Nanobody substitutions against the chaperone modulatory protein CbpM

Target, CbpM from Acidocella: MMDFESLHISGLDEAELGGWIEAAWVRARGAQGAWQFEAVDVARIRLIQTLRHDLEIGEAAMPVVLSLLDQLYELRRNAAKLNAALASLPPEAREAILDKLNK

Starting binder, a nanobody (VHH): QVQLQESGGGLVQAGGSLRLSCAAAGRTSLIIRLGWFRQAPGKEREFVGTMSWRSGRTYYADSVKGRFIISRDNAKNTVYLQMNSLKPEDTAVYYCAAQTDVLLSPDEADYWGQGTQVTVSS

Structure prediction before any mutation:
């Protein structure tokens, strides 16, 4: 778990981060002034900063952009699970499935 | 996807100035940040500074703030590093570096140039 001071993210102030948490763009444990973050939450804070500050995506568009990115990550995660499941099959079963996916 | 080419390195006296250029080619629409790293002999590569391609927002390492200035020419897909008040400790190979992955921090990069030598004599 990391607090705000240990993040060391250039250009990010605690008031702005608080607004992101209030908007539910990123999760945090604890309360205002004493937020705690997991590694995945820190990665999301960095993503939000890139979208807002470097790419200048507007505040009104952020829920849509984050929703699309969340859906993309979920699809990628599910595809990775499916691929791992296919890799665990006997070669004959895996080839049969792959053949059905091709014409 | 992205190719980077540095130019402008050379030998300069302490207190002098030098301007490096980095031209980007390929799928330059993927670039989020374009900037500079350096590596002195026997040391790890260190972040110097970078510029957000779209917004122009700049980020600098503390060791160069106030002395180095990053600028760009969007028409040429080129970023520049103006190095002023040069010191012998600025001697290094300077690398142009691009960031195309939104998950990277400003002090990270995923594409690199070949490097250009800057030597500052006392």
């Amino acid at each position: 778990m990391m607090d705000f001071e240990s993040l060391h993210i250039s250009g990010l102030d605690e008031a702005e981060l608080g607004g992101w948490i209030e908007a539910a763009w990123v999760r945090a444990r604890g309360a205002q002034g004493a937020w705690q973050f997991e590694a995945v939450d820190v990665a999301r804070i960095r993503l939000i900063q890139t979208l807002r500050h470097d790419l200048e995506i507007g505040e009104a568009a952020m829920p849509v952009v984050l929703s699309l990115l969340d859906q993309l990550y979920e699809l990628r995660r599910n595809a990775a699970k499916l691929n791992a499941a296919l890799a665990s099959l006997p070669p004959e079963a895996r080839e049969a499935i792959l053949d059905k996916l091709n014409k | 996807q992205v190719q980077l080419q540095e130019s402008g390195g050379g030998l300069v006296q302490a207190g002098g100035s030098l301007r490096l250029s980095c031209a980007a080619a390929g799928r330059t629409s993927l670039i989020i940040r374009l900037g500079w790293f350096r590596q002195a002999p026997g040391k790890e590569r260190e972040f110097v500074g970078t510029m957000s391609w779209r917004s122009g927002r700049t980020y600098y390492a503390d060791s160069v703030k106030g002395r180095f200035i990053i600028s760009r020419d969007n028409a040429k897909n080129t970023v520049y590093l103006q190095m002023n008040s040069l010191k012998p400790e600025d001697t290094a190979v300077y690398y142009c570096a691009a960031q195309t992955d939104v998950l990277l921090s400003p002090d990270e990069a995923d594409y690199w140039g070949q490097g250009t030598q800057v030597t500052v004599s006392s």

The site on CbpM takes Ala43, Arg46, Leu47, Gln49, Thr50, Leu51, His53, Asp54, Leu69, Leu72, Tyr73 and Arg76 from helices, and His8, Ile9, Ser10, Leu55 and Glu56 from loops. Residues are numbered sequentially along each chain, not by an antibody scheme. All structures here are computational predictions, and all outcomes are computed from their interfaces rather than measured.

Each round modifies the parent, meaning the best design so far. The first parent is the starting nanobody, which cannot be placed reliably on the target.

1. R57F and Y59H change two CDR2 residues whose contacts are unknown, since the parent's pose is uncertain. The pair likely makes the binder neither tighter nor looser in the prediction. Binder Phe57 rests against target Ser10, while His59 finds no consistent partner. A ring against a small polar side chain may offer too little to matter. The parent stays.

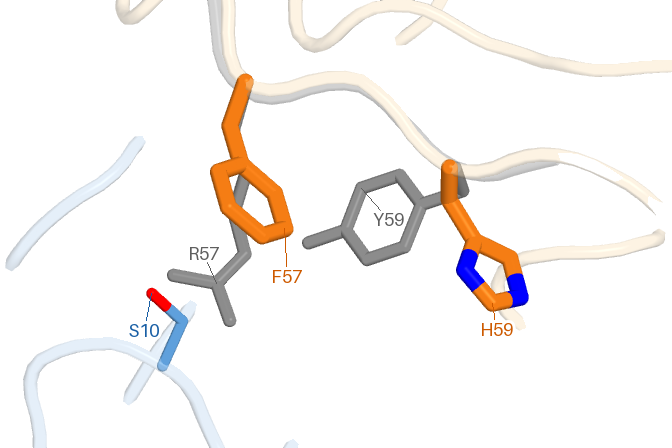
R57F and Y59H near target Ser10, with the old binder laid onto the new pose, old side chains in gray, new ones in orange and target residues in blue. Here and below, any dashes link polar atoms that lie close in one sampled model; some don't hold up in repeat predictions, and the text doesn't count them.

2. R54E reverses the charge of a CDR2 arginine with no assignable contacts. Predicted affinity for the target worsens, and the substitution is dropped. The pose remains unresolved, so no contact explains the loss, though repulsion from target Asp54 and Glu56 is a possibility.

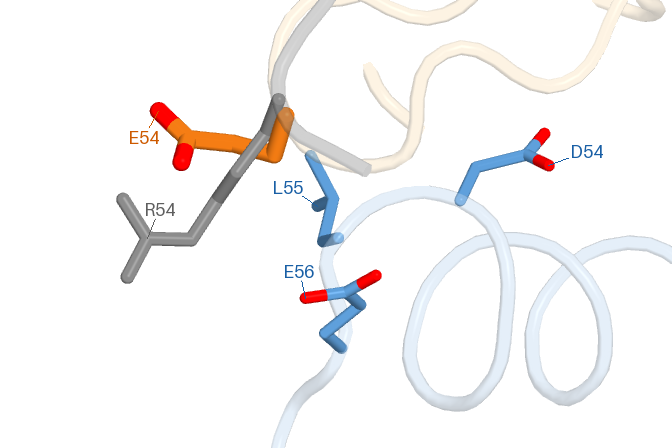
R54E with target Asp54, Leu55 and Glu56.

3. Y59R adds a positive charge to CDR2 and L103A shortens a CDR3 side chain, neither at a position with known partners. The pair is annotated as affinity-neutral in the prediction. The variant has no dependable pose either, so the tie says little about what these positions could do in a bound complex. Neither substitution is kept.

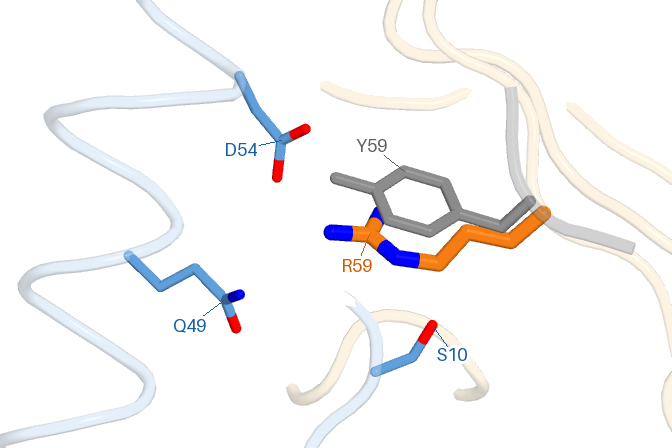
Y59R with target Ser10, Gln49 and Asp54.

4. I32Y replaces a CDR1 isoleucine, its contacts undetermined, with a larger aromatic residue. As modeled, it appears to leave binding unaffected. The binder's placement is still uncertain and offers no structural explanation. Ile32 stays.

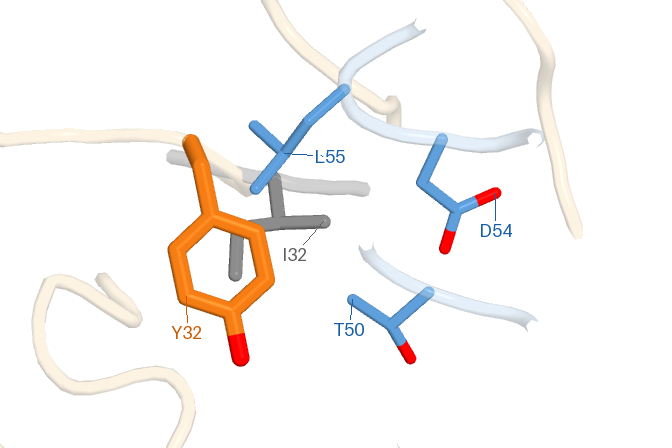
I32Y with target Thr50, Asp54 and Leu55.

5. S55K puts a long, positively charged side chain in place of a CDR2 serine with no established partners. With this substitution, the complex is predicted to be far more stable. A credible pose emerges, in which binder Lys55 lies against target Asp54 and Glu56 and forms a salt bridge with Glu56. Lysine probably supplies the reach and charge to anchor CDR2 on this acidic patch. This variant becomes the parent.

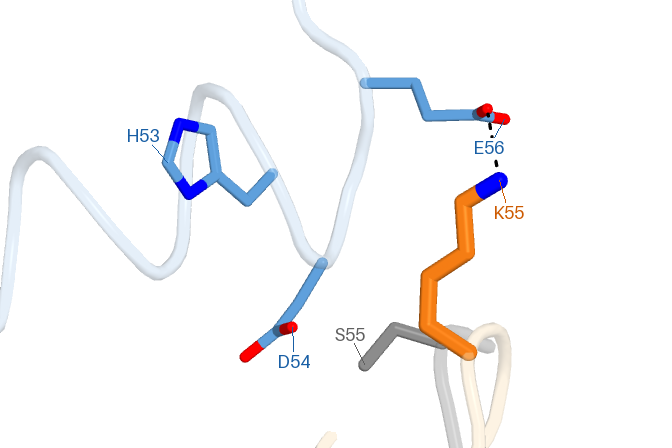
S55K with target His53, Asp54 and Glu56, the old binder laid onto the new pose.

6. D101Q and V102M alter CDR3, where binder Asp101 forms a salt bridge with target Arg76 and Val102 sits against target Leu47 and Leu69. If both were made, binding would be expected to be severely compromised. The pose becomes uncertain again. Glutamine lacks the negative charge and methionine may crowd the leucines, but this round cannot separate the two effects. Both are discarded.

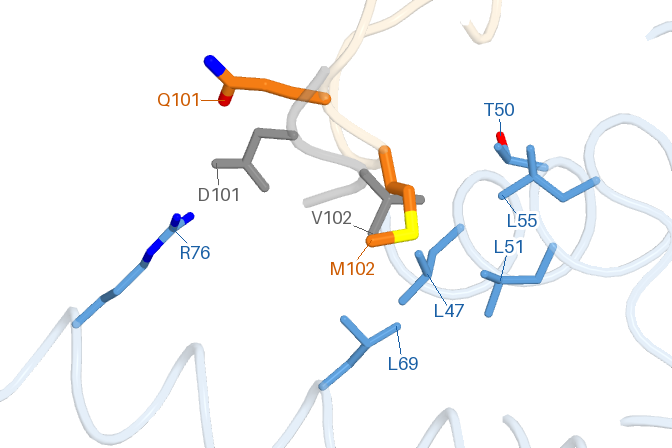
D101Q and V102M with target Leu47, Thr50, Leu51, Leu55, Leu69 and Arg76.

7. V102I slightly enlarges the binder valine that touches target Leu47 and Leu69. By prediction, it makes the binder neither tighter nor looser than the parent. Ile102 keeps those partners and also reaches target Thr50 and Leu51, but binder Leu103 loses its contact with Leu47. The patch seems to accept another beta-branched residue, with the gain offset next door. Val102 stays.

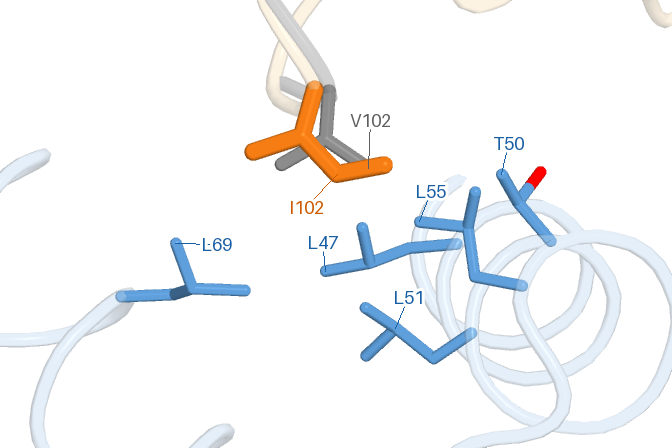
V102I with target Leu47, Thr50, Leu51, Leu55 and Leu69.

8. K55G removes the binder side chain that lies along target Asp54 and pairs with Glu56. Computed affinity worsens sharply, and the binder no longer has a well-defined position. Loss of the charged anchor is the likely cause, perhaps compounded by glycine making the loop more flexible. The parent keeps Lys55.

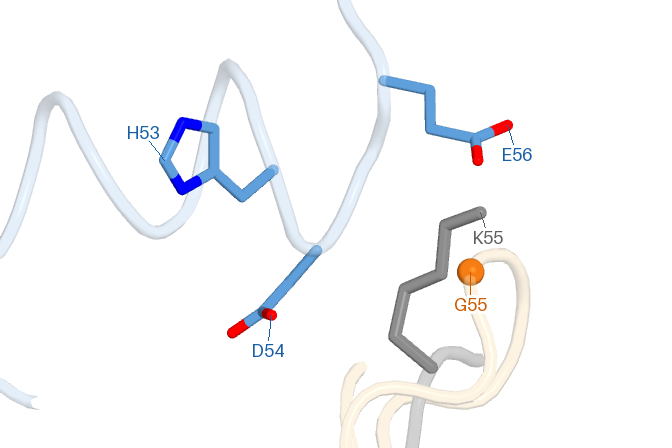
K55G with target His53, Asp54 and Glu56.

9. L103V shortens the CDR3 leucine nestled among target Leu47, Leu69, Leu72 and Tyr73. The prediction marks it as strongly affinity-reducing, with no trustworthy pose. Valine is still hydrophobic, but it branches closer to the backbone and probably cannot reach across this surface. The tie with L103A in round 3 is compatible with this, as that parent had no settled interface to lose. Leu103 is retained.

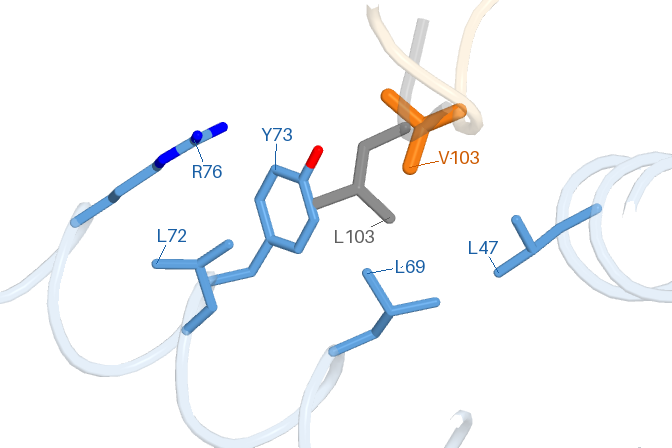
L103V with target Leu47, Leu69, Leu72, Tyr73 and Arg76.

10. D101N converts the binder aspartate paired with target Arg76 into an amide. As modeled, it appears to impair binding greatly, and the pose is unresolved. Asparagine is nearly the same size and shape as aspartate, which points to the negative charge as the important feature. The same loss of charge could account for round 6. Asp101 stays.

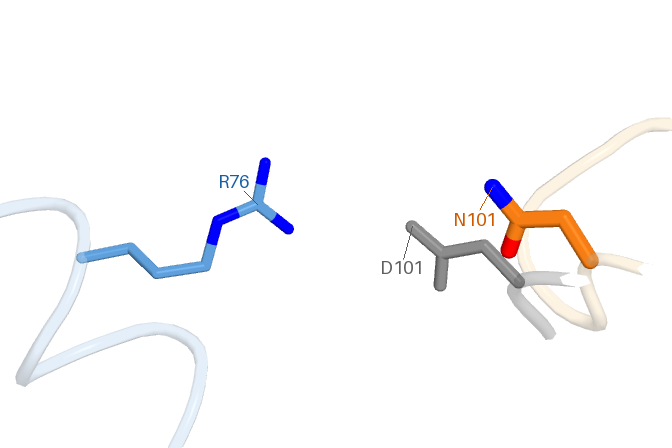
D101N with target Arg76.

11. S105D adds a negative charge at a CDR3 serine that makes no persistent contact with the target. Assuming the binder acquires it, the complex is predicted to be more stable. Asp105 only grazes target Ala43, which hardly explains the gain. Longer-range attraction to a basic residue such as target Arg46 may contribute. S105D joins S55K in the parent.

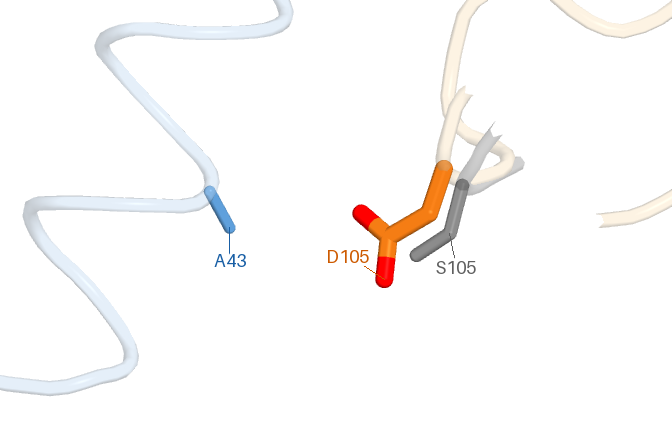
S105D with target Ala43.

12. R54F and D105V make two charged binder residues hydrophobic: Arg54, which leans on target Leu55, and Asp105, which brushes target Ala43. With both made, modeled binding is heavily compromised, and the binder cannot be placed with confidence. Removing the acid added in round 11 may be part of the cost, and the rigid ring may fit poorly in CDR2, but neither effect is isolated. The parent is unchanged.

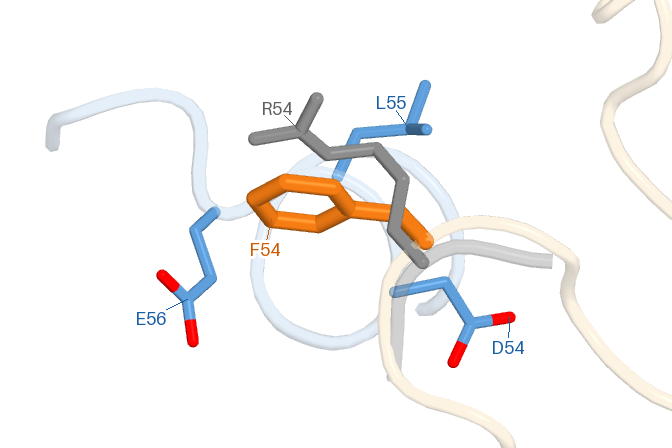
R54F with target Asp54, Leu55 and Glu56.

13. K55S restores the starting serine in place of the binder lysine that contacts target Asp54 and bridges to Glu56. It is predicted to make the binder much looser than the parent. Ser55 still touches both residues and hydrogen-bonds to the backbone of target His53, but the salt bridge is gone. Elsewhere, binder Ser52 gains a hydrogen bond to the backbone of target Asp54, binder Tyr59 also bonds to Asp54, and binder Arg54 meets Glu56, while binder Leu103 leaves target Leu69. The added hydrogen bonds apparently cannot make up for the lost charge pair and packing. Lys55 stays.

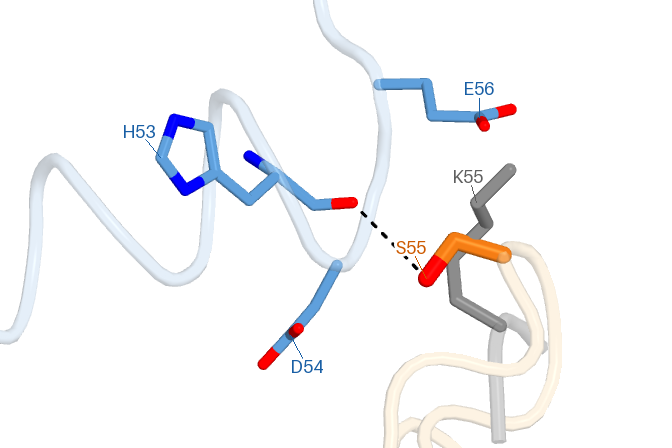
K55S with target His53, Asp54 and Glu56.

14. D101N and L103F change the binder's partner for target Arg76 and the leucine seated on target Leu47, Leu69, Leu72 and Tyr73. Predicted affinity worsens by a wide margin, and no reliable pose remains. D101N alone causes a large loss in round 10, so this result cannot show whether phenylalanine fits at position 103. Neither is carried forward.

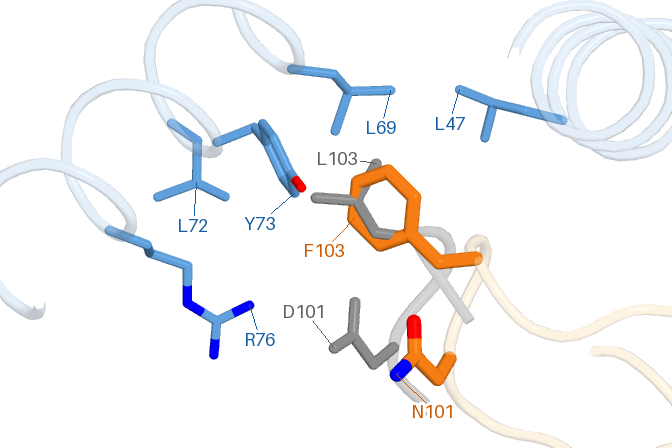
D101N and L103F with target Leu47, Leu69, Leu72, Tyr73 and Arg76.

15. Y59Q replaces a CDR2 tyrosine with no lasting target contact, and P106Y replaces a CDR3 proline that just reaches target Arg46. The computed annotation for the pair is affinity-enhancing. Binder Tyr106 lies against Arg46, and binder Asp105 now forms a salt bridge with that arginine, although Leu103 loses target Leu47. Gln59 has no regular partner. Aromatic rings pack well against arginine, so the contacts suggest a gain around Arg46, but neither substitution is tested alone. Both enter the parent.

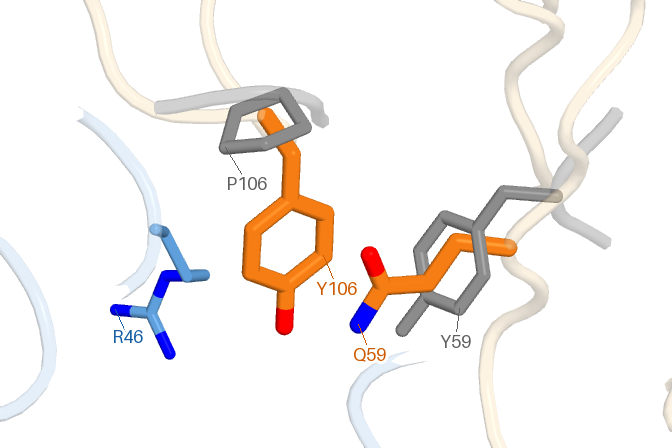
Y59Q and P106Y with target Arg46.

16. R57I replaces the CDR2 arginine that touches target Gln49 and forms a salt bridge with Asp54, while V102L replaces the CDR3 valine on target Leu47 and Leu69. Modeled together, they appear to impair binding. Binder Ile57 makes only glancing contact with target Ser10. Binder Leu102 keeps the valine's partners and adds target Leu51, and Leu103 reaches target Arg76. The lost salt bridge plausibly outweighs the extra packing, though the substitutions are not separated. Both are dropped.

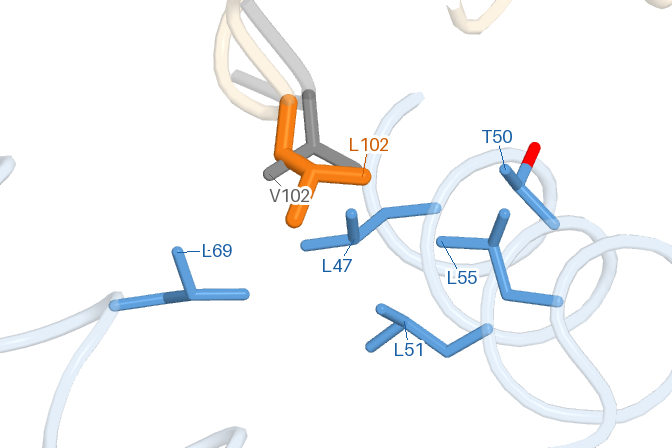
V102L with target Leu47, Thr50, Leu51, Leu55 and Leu69.

17. R33H and R54L replace two binder arginines. Arg33 in CDR1 packs against and hydrogen-bonds to target Thr50 and forms a salt bridge with target Asp54, while Arg54 in CDR2 pairs with target Glu56 in this parent. Assuming the binder acquires both, the complex is expected to be more stable. His33 stays against Thr50 and hydrogen-bonds to Asp54, and Leu54 only skims target Asp54 and Leu55. New hydrogen bonds run from binder Arg57 to the backbone of target Ser10, from the backbone of binder Thr58 to Ser10, and from binder Gln59 to the backbone of target His8. The smaller side chains may let CDR2 settle against that loop while Lys55 and Arg57 still satisfy the acidic patch. The gain belongs to the pair, and both are kept.

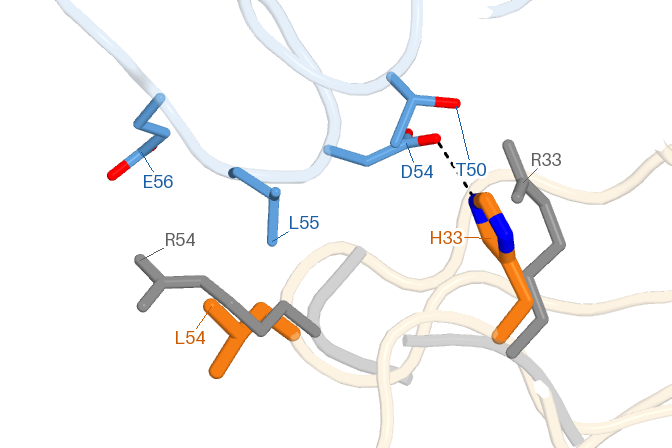
R33H and R54L with target Thr50, Asp54, Leu55 and Glu56.

The best design overall comes from round 17 and carries R33H, R54L, S55K, Y59Q, S105D and P106Y. Its interface is modeled with confidence, and it is predicted to bind far better than the starting nanobody.

Final sequence: QVQLQESGGGLVQAGGSLRLSCAAAGRTSLIIHLGWFRQAPGKEREFVGTMSWLKGRTQYADSVKGRFIISRDNAKNTVYLQMNSLKPEDTAVYYCAAQTDVLLDYDEADYWGQGTQVTVSS

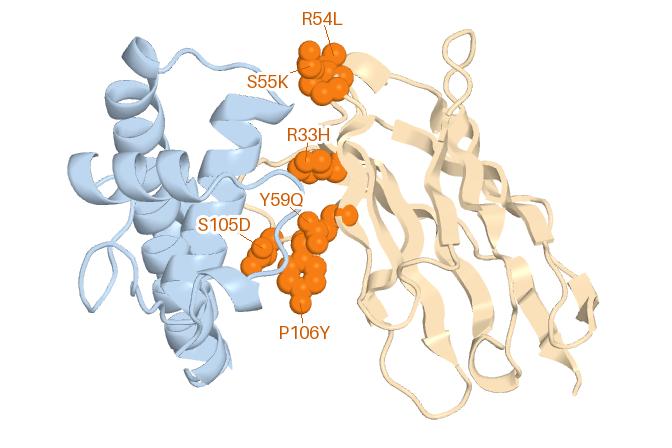
The whole final complex, with the target in pale blue, the binder in pale orange and the side chains that differ from the start as orange spheres.

Against CbpM, the predictions favor closely fitted hydrophobic packing flanked by complementary charges. The clearest evidence comes from single substitutions. Binder position 55 calls for a long, positive side chain, here lysine, facing target Asp54 and Glu56. Position 101 calls for an acid opposite target Arg76, and position 103 for leucine's reach onto target Leu69, Leu72 and Tyr73. Between these two, position 102 accepts valine or isoleucine against target Leu47 and Leu69. Aspartate is favored over serine at 105, where it ends up paired with target Arg46.

Other preferences rest on paired substitutions and final contacts, so they are less certain. Binder Tyr106 lies on target Arg46, and binder His33 and Arg57 engage target Asp54. Binder residues 57 to 59 hydrogen-bond to the target loop from His8 to Ser10, while binder Ile32 and Ser52 add packing on target Leu55 and Asp54, respectively.

The predictions disfavor a small neutral residue at binder position 55, an amide at 101, valine at 103 and glutamate at 54. They also argue for caution in trading the charges at 57 or 105 for hydrophobic side chains. Added contacts alone are a poor guide, since variants that gain them while giving up the salt bridge at 55 or 57 are predicted to bind less well.